# A minibinder against an Enterobacterales SGNH/GDSL hydrolase

The target is an SGNH/GDSL hydrolase family protein from Enterobacterales.

Target sequence: MEYIHSYLKGGSWFTLGDSITERGWYQPIVAENLGLAHWTNYGIGGTCIAQKNEHDNSAICLRYKTMGEDPDLITIWGGGNDFGFNFGSEGGTEIGDRNDKTSLTFYGAMDLLLTGVIKKYPLARVGFCCYDTRFNCAWS

Starting binder sequence: MDYEIDPASFLSDEELLGKGAVFWYSKVTDDDGDSIEVKIFEIELPDAEDPSDRHSLVIKITINVGGVTSNYRMYFIRPKKN

Predicted complex (target, then binder):
Amino acid sequence: MEYIHSYLKGGSWFTLGDSITERGWYQPIVAENLGLAHWTNYGIGGTCIAQKNEHDNSAICLRYKTMGEDPDLITIWGGGNDFGFNFGSEGGTEIGDRNDKTSLTFYGAMDLLLTGVIKKYPLARVGFCCYDTRFNCAWS
Amino acid sequence: MDYEIDPASFLSDEELLGKGAVFWYSKVTDDDGDSIEVKIFEIELPDAEDPSDRHSLVIKITINVGGVTSNYRMYFIRPKKN
Repeated sequence: MEYIHSYLKGGSWFTLGDSITERGWYQPIVAENLGLAHWTNYGIGGTCIAQKNEHDNSAICLRYKTMGEDPDLITIWGGGNDFGFNFGSEGGTEIGDRNDKTSLTFYGAMDLLLTGVIKKYPLARVGFCCYDTRFNCAWS
Repeated sequence: MDYEIDPASFLSDEELLGKGAVFWYSKVTDDDGDSIEVKIFEIELPDAEDPSDRHSLVIKITINVGGVTSNYRMYFIRPKKN
């Protein structure tokens, strides 16, 4: 098959997420295939999409605000710790309701996160992957 | 909600290829037999009314660890249209 370059070739990629993203396993593979010039790893292990409590500043739905400038691609991979029960004495987060607007529930945090990322990075291509596929369509 | 999911995100591999998607594939297996497989599809839709809809990206990742396979799909989002 003839090699064809992606429209993202030479672009910058922000990867936001938890331990899956922090590990850095998928970034070199995707970047090589798309010809991305650089990725910045914003994965932090143990973090949830929603806040675990009102003092949790590590939540993914808040951390997008710390990301840098001018990405061409942003991917967000989260939700595993929100629904995982094997993470120390701190369990997941509250699931909440699909119409929630609070960062303290999964559904509210998802809405705030995806809306926030699109507004902050209107020129970037934004993709999202959630560990639990039952919740992947909640935002639509 | 101020965004929608790109409908290409829901297409099967066969449907994506049938629409003429450009396809990239990689699979890496480590010494323990654990593997990561990455499929990337890029679709050019030159007839789309909105110029921002003329390229769709689909990323599917399959991870096998200890014989357990997990399949993941990136859902790409875009601002809602009028």

All structures and outcomes described here are computational predictions, and none has been measured experimentally.

## The strand pairing and the flanking contacts

The first design makes the replacement I77->V. Binder I77 lies against the target's L114, I118 and V126, and shares a backbone hydrogen bond with V126. Following I77->V, the target is predicted to be bound about as well as by the starting binder, which remains the working design. Valine keeps that bond and trades L114 for F128. Both side chains are hydrophobic and β-branched, which probably lets either serve in this strand.

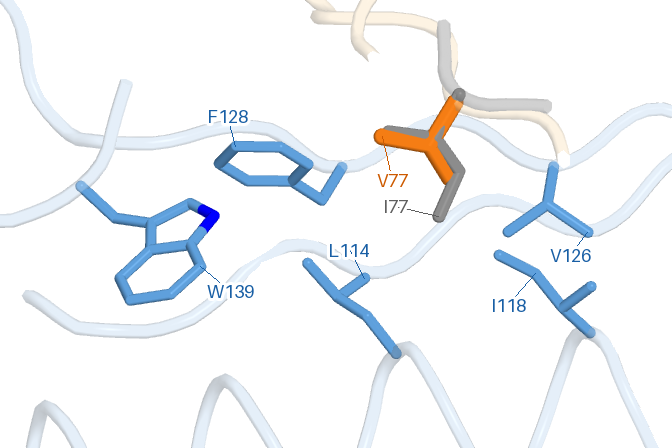
I77->V near target L114, I118, V126 and F128, with the old side chain in gray, the new one in orange and target residues in blue. Throughout, dashed lines are the polar contacts of just the one model drawn; the description keeps to bonds found in a majority of the models.

Next comes Y3->N/L57->Q. Binder Y3 covers target L114, I118 and W139, while L57 only grazes L8, L34, L73 and R125. The pair is predicted to weaken binding and is dropped. N3 retains just I118, and Q57 settles against L8. Both replacements bring polar amides into largely greasy surroundings, so either could be responsible.

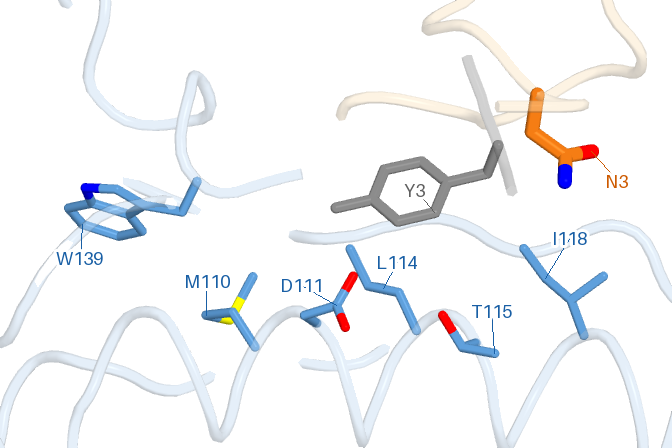
Y3->N with target L114, I118 and W139.

In E42->M, the binder gives up a glutamate that rests on target S6 and Y7, hydrogen bonding to S6 and to the Y7 backbone. The variant is predicted to preserve affinity, and E42 stays. Methionine touches only Y7. Its flexible, nonpolar chain may recover through packing roughly what the hydrogen bonds provided.

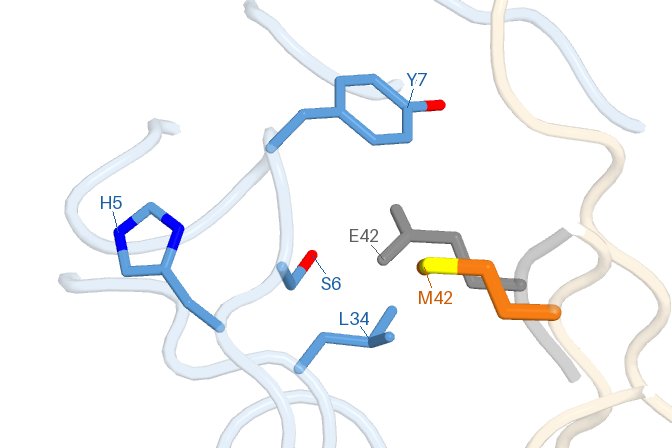
E42->M beside target S6 and Y7.

## The face of the target's sheet

F76->V replaces a binder ring that spreads over target L73, R125, V126 and G127. With this replacement, the target is expected to be bound less well than by the working design. Valine reaches only R125. Glycine leaves an open spot on a sheet, and valine is probably too short to cover G127 as the ring does.

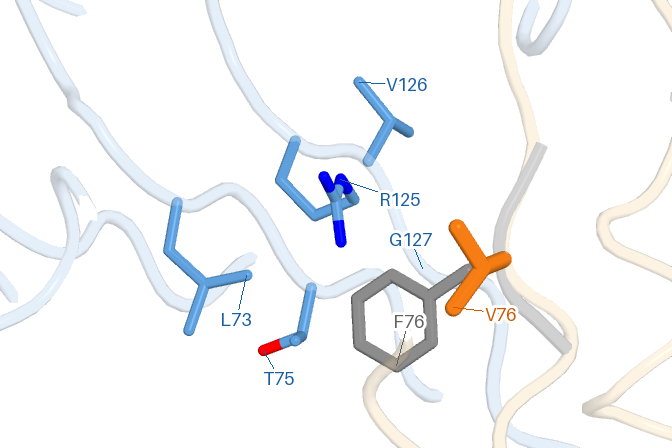
F76->V with target L73, R125, V126 and G127.

M74->G removes the binder side chain that lies across target T75, W77, F128 and C129. It is predicted to weaken binding, so methionine stays. Glycine makes only faint contact with F128 and C129. It likely leaves a hollow at the interface and may also loosen the binder's strand.

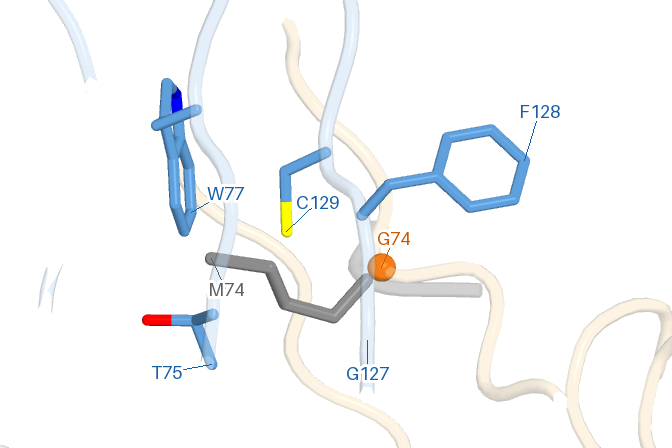
M74->G with target T75, W77, F128 and C129.

L57->A shortens the binder leucine that brushes target L8, L34, L73 and R125. The model rates this variant as sharply affinity-lowering, and it is discarded. Alanine keeps only a trace of contact with R125, and binder W24 loses target H5 and S6. Such light contacts hardly explain so large an effect. Leucine may fill space between the two proteins or support its neighbors in the binder.

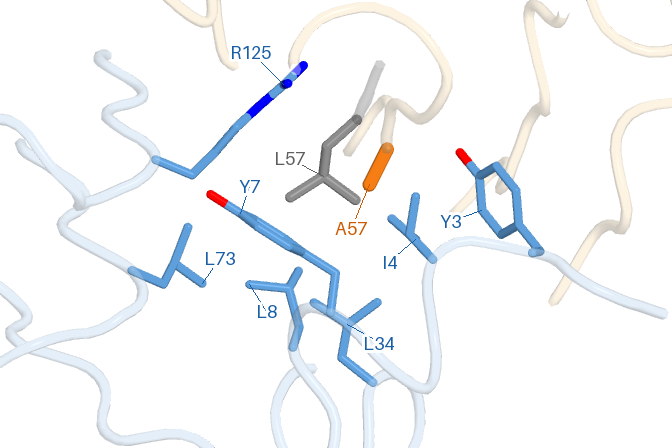
L57->A among target L8, L34, L73 and R125.

## The target's N-terminus and the W77 patch

W24->L/Y72->I replaces two binder aromatics. W24 contacts target H5, S6, N33 and L34 and hydrogen bonds to the N33 backbone, while Y72 leans on W77 and C129. Following both replacements, the target is predicted to be bound less well, and neither is kept. I72 still meets the same partners, but L24 touches only N33 and cannot donate the indole's hydrogen bond. That makes position 24 the likelier cause, though it is not tested alone.

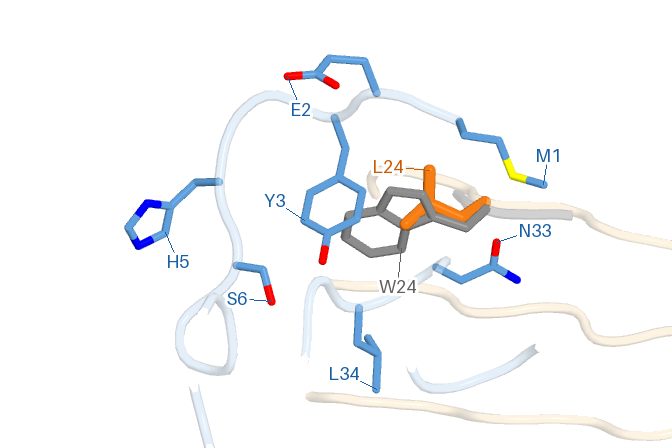
W24->L with target H5, S6, N33 and L34.

V22->R/Y72->F changes binder V22, which touches target I4, along with the tyrosine on W77 and C129. The pair is predicted to strengthen binding, and this becomes the working design. R22 stays against I4, while F72 keeps the tyrosine's partners and adds Y131. Losing the hydroxyl may let the ring settle better among these aromatics, but the gain cannot be assigned to either replacement.

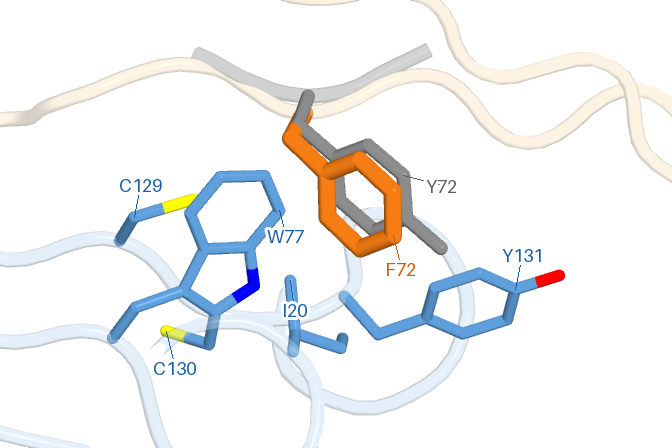
Y72->F with target W77, C129 and Y131.

S35->T/F72->H alters binder S35, which skims target W25, and the new phenylalanine on W77, C129 and Y131. The variant is computed to be affinity-preserving, so the working design stands. Threonine remains peripheral, and histidine meets the same partners as phenylalanine. A flat ring may be enough here, even a fairly polar one.

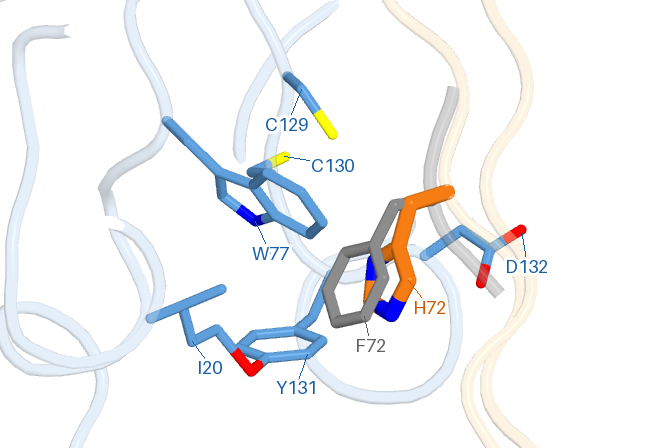
F72->H with target W77, C129 and Y131.

## The helix around N33 and the neighboring loop

I40->V trims a binder side chain seated on the target helix at V30, N33 and L34. After this replacement, the target is predicted to be bound less well than by the working design. Valine holds N33 and L34 but no longer reaches V30, suggesting that isoleucine's extra carbon completes a close hydrophobic fit.

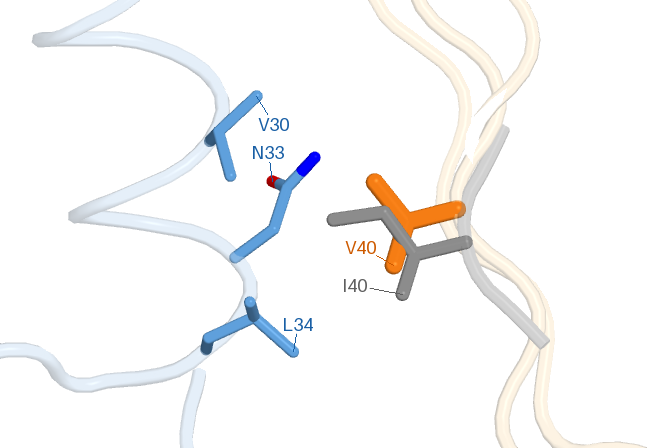
I40->V against target V30, N33 and L34.

R22->Y exchanges the binder arginine beside target I4 for a ring. It is predicted to weaken binding, and arginine stays. Tyrosine still touches I4, while binder W24 loses target H5. The contacts offer little explanation, and arginine's advantage over tyrosine does not establish an advantage over the original valine.

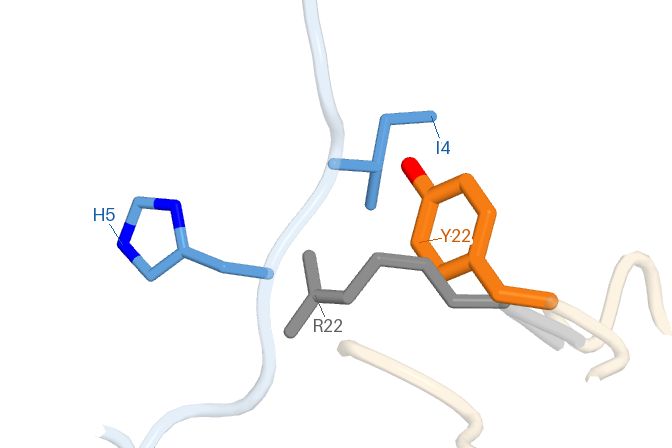
R22->Y beside target I4 and H5.

E42->Q neutralizes the binder glutamate that hydrogen bonds to target S6 and the Y7 backbone. This variant is predicted to lower affinity and is set aside. Glutamine loses both partners and merely brushes H5. Charge alone cannot account for this, since methionine was tolerated in the starting binder. More likely, glutamine supplies neither glutamate's hydrogen bonds nor methionine's packing against Y7.

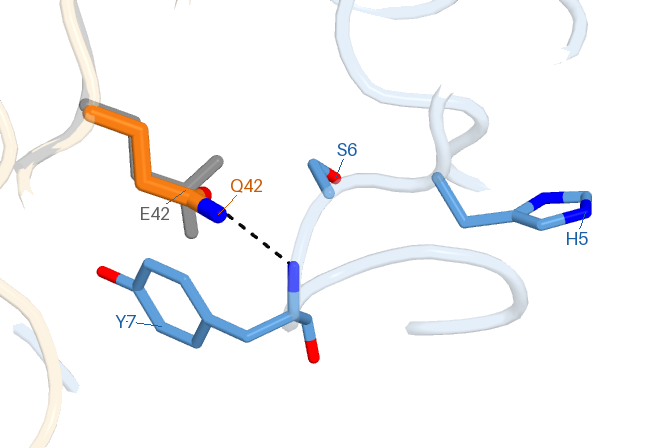
E42->Q with target H5, S6 and Y7.

I40->R/R73->I changes the binder isoleucine on target V30, N33 and L34, together with an arginine in light contact with F128 and C129. With both in place, the target is expected to be bound less well, so the working design is unchanged. R40 hydrogen bonds to N33 and touches L34 but leaves V30. I73 gains a backbone hydrogen bond to target C130 and contact with D132. The new bonds may not repay the lost hydrophobic fit, although the two effects cannot be separated.

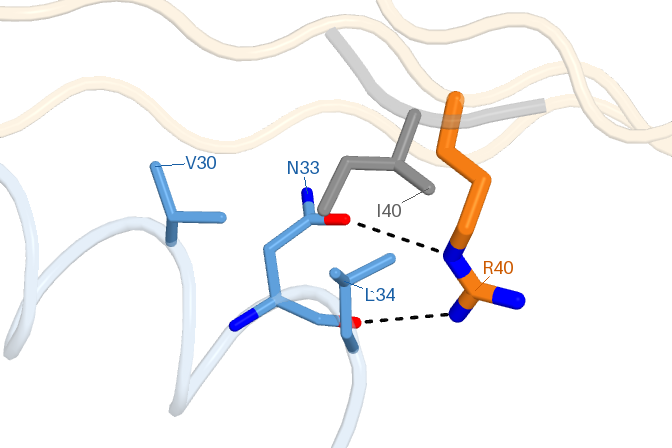
I40->R with target V30, N33 and L34.

I40->S/E42->V alters both the binder's contact with target V30, N33 and L34 and its hydrogen bonds to S6 and Y7. The combination is predicted to weaken binding and is not carried forward. Serine offers only a hydrogen bond to N33, and valine touches only Y7. Either could contribute, but V30 is again left behind, as with every replacement tried at position 40.

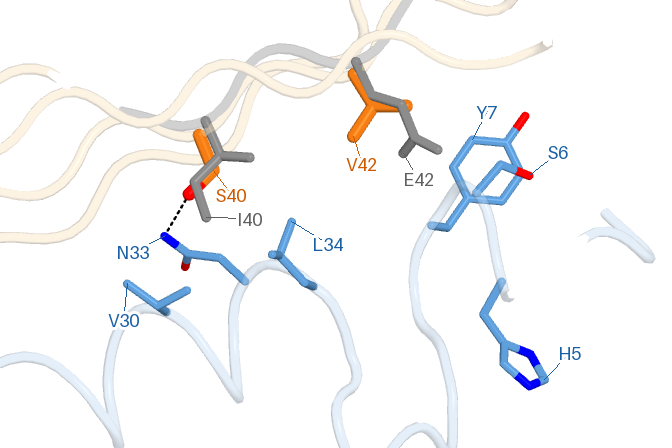
I40->S/E42->V with target S6, Y7, V30, N33 and L34.

## The aromatic surface from W25 to W77

I61->L swaps isomers at a binder position touching target Y26 and W77. The variant is modelled as affinity-lowering, so I61 stays. Leucine keeps both partners, and the contacts do not clearly explain the result. Isoleucine's β-branch may suit the strand, or fit these rings, better.

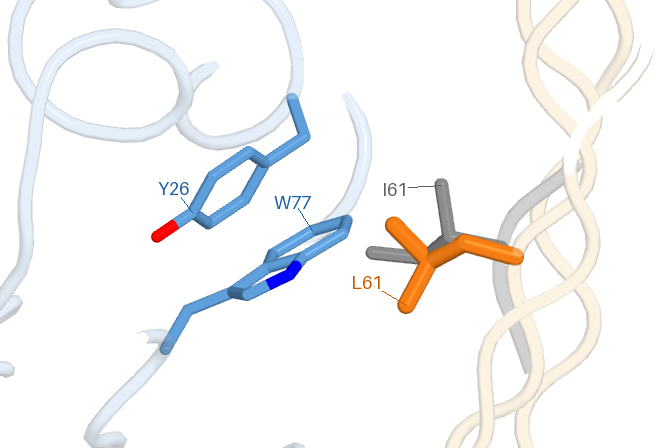
I61->L with target Y26 and W77.

I36->L makes the same swap where the binder meets target W25, Y26 and I29. Following it, the target is predicted to be bound about as well as by the working design, which keeps I36. Leucine preserves the same partners, so this site seems less particular about branching than position 61.

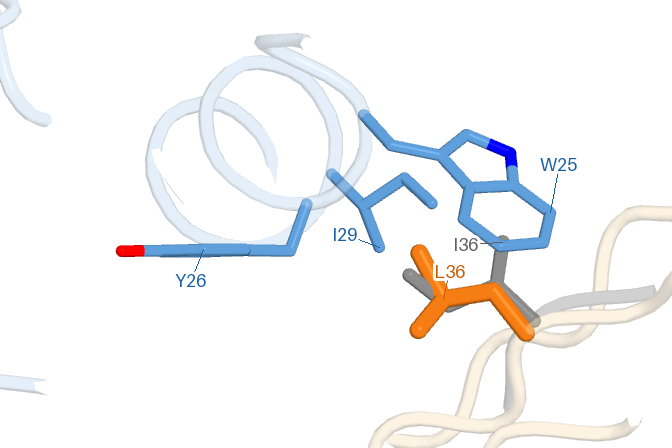
I36->L with target W25, Y26 and I29.

M74->F replaces the binder methionine that, in the working design, touches target T75, W77 and C129. It is predicted to strengthen binding and joins the working design. Phenylalanine keeps these partners and adds F128, while binder I63 gains contact with target I20. A broad, rigid ring probably covers this part of the sheet more fully, consistent with the predicted loss on going to glycine.

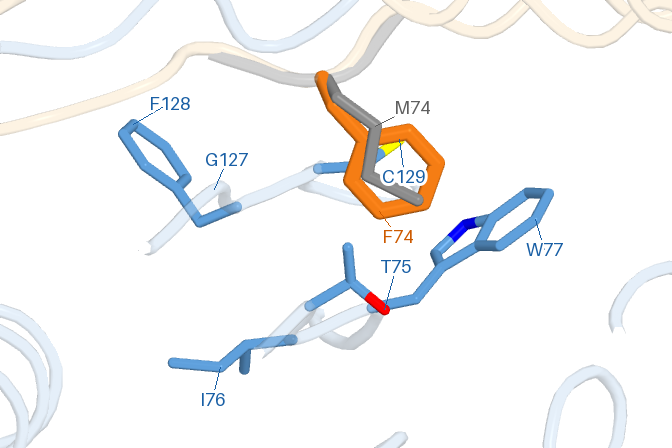
M74->F with target T75, W77, F128 and C129.

L57->V/I63->K changes the binder leucine near target L8, L34, L73 and R125, and the isoleucine on I20 and W25. The variant is predicted to lower affinity and is dropped. V57 has no persistent target contact, and K63 only grazes I20 and W77. Shortening position 57 and bringing a charge to a hydrophobic surface are both plausible costs.

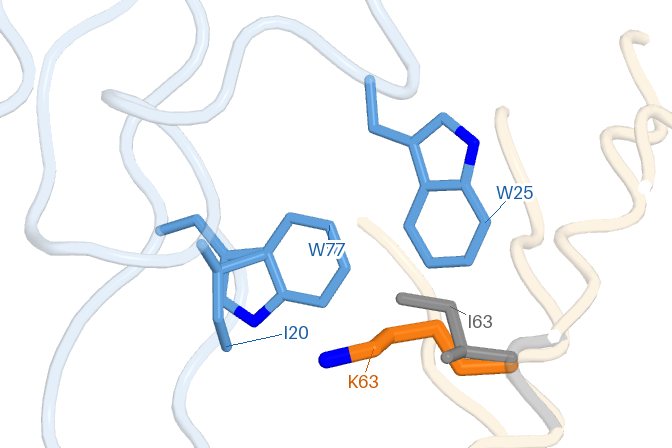
I63->K near target I20, W25 and W77.

E42->Y/F74->I replaces the binder glutamate bonded to target S6 and Y7 and the ring on T75, W77, F128 and C129. Following this pair, the target is predicted to be bound far less well than by the working design. Y42 touches I4, S6 and Y7 without hydrogen bonding, and binder W24 loses target H5 and S6. I74 reaches only T75 and G127. Both sites appear disturbed, so neither can take the blame alone.

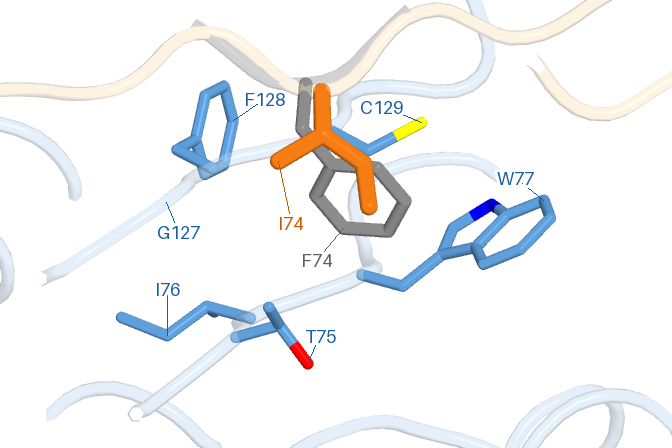
F74->I with target T75, W77, G127, F128 and C129.

## What this target wants from a binder

The best design overall carries V22->R/Y72->F/M74->F. It has a confidently modelled interface and is predicted to bind better than the starting binder.

Final binder sequence: MDYEIDPASFLSDEELLGKGARFWYSKVTDDDGDSIEVKIFEIELPDAEDPSDRHSLVIKITINVGGVTSNFRFYFIRPKKN

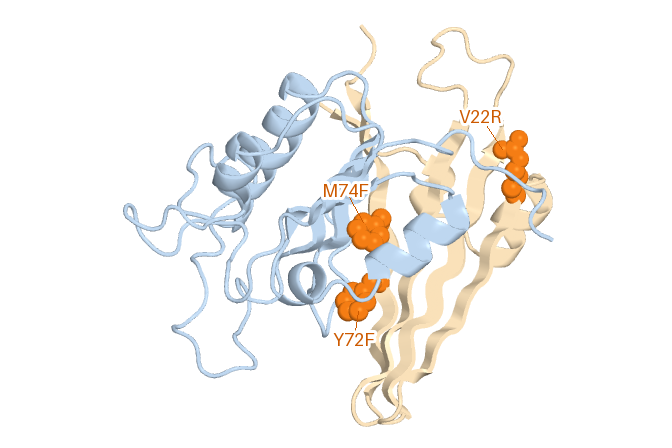
The final complex, with the target in pale blue, the binder in pale orange and side chains that differ from the start as orange spheres.

The predictions favor a binder strand that pairs with the target's sheet, through backbone hydrogen bonds from binder Y75 and I77 to target F128 and V126. Along that strand they favor phenylalanine at 74 and 76 to cover the sheet, a ring at 72 near target W77 and Y131, and isoleucine or valine at 77.

Elsewhere, the modelled interface prefers isoleucine at binder position 40 to reach target V30, isoleucine at 61, and isoleucine or leucine at 36. L57 is worth keeping despite its faint contacts. Beside the target's N-terminal loop, position 42 does best with glutamate or methionine, and arginine outperforms tyrosine at 22. Paired replacements also point, less firmly, to keeping binder Y3, W24 and I63.

The predictions argue against shrinking the side chains at 40, 57, 74 and 76, and against glutamine at 42 or leucine at 61. They also give no support to trading the hydrophobic contact at 40 for polar side chains, even when new hydrogen bonds form.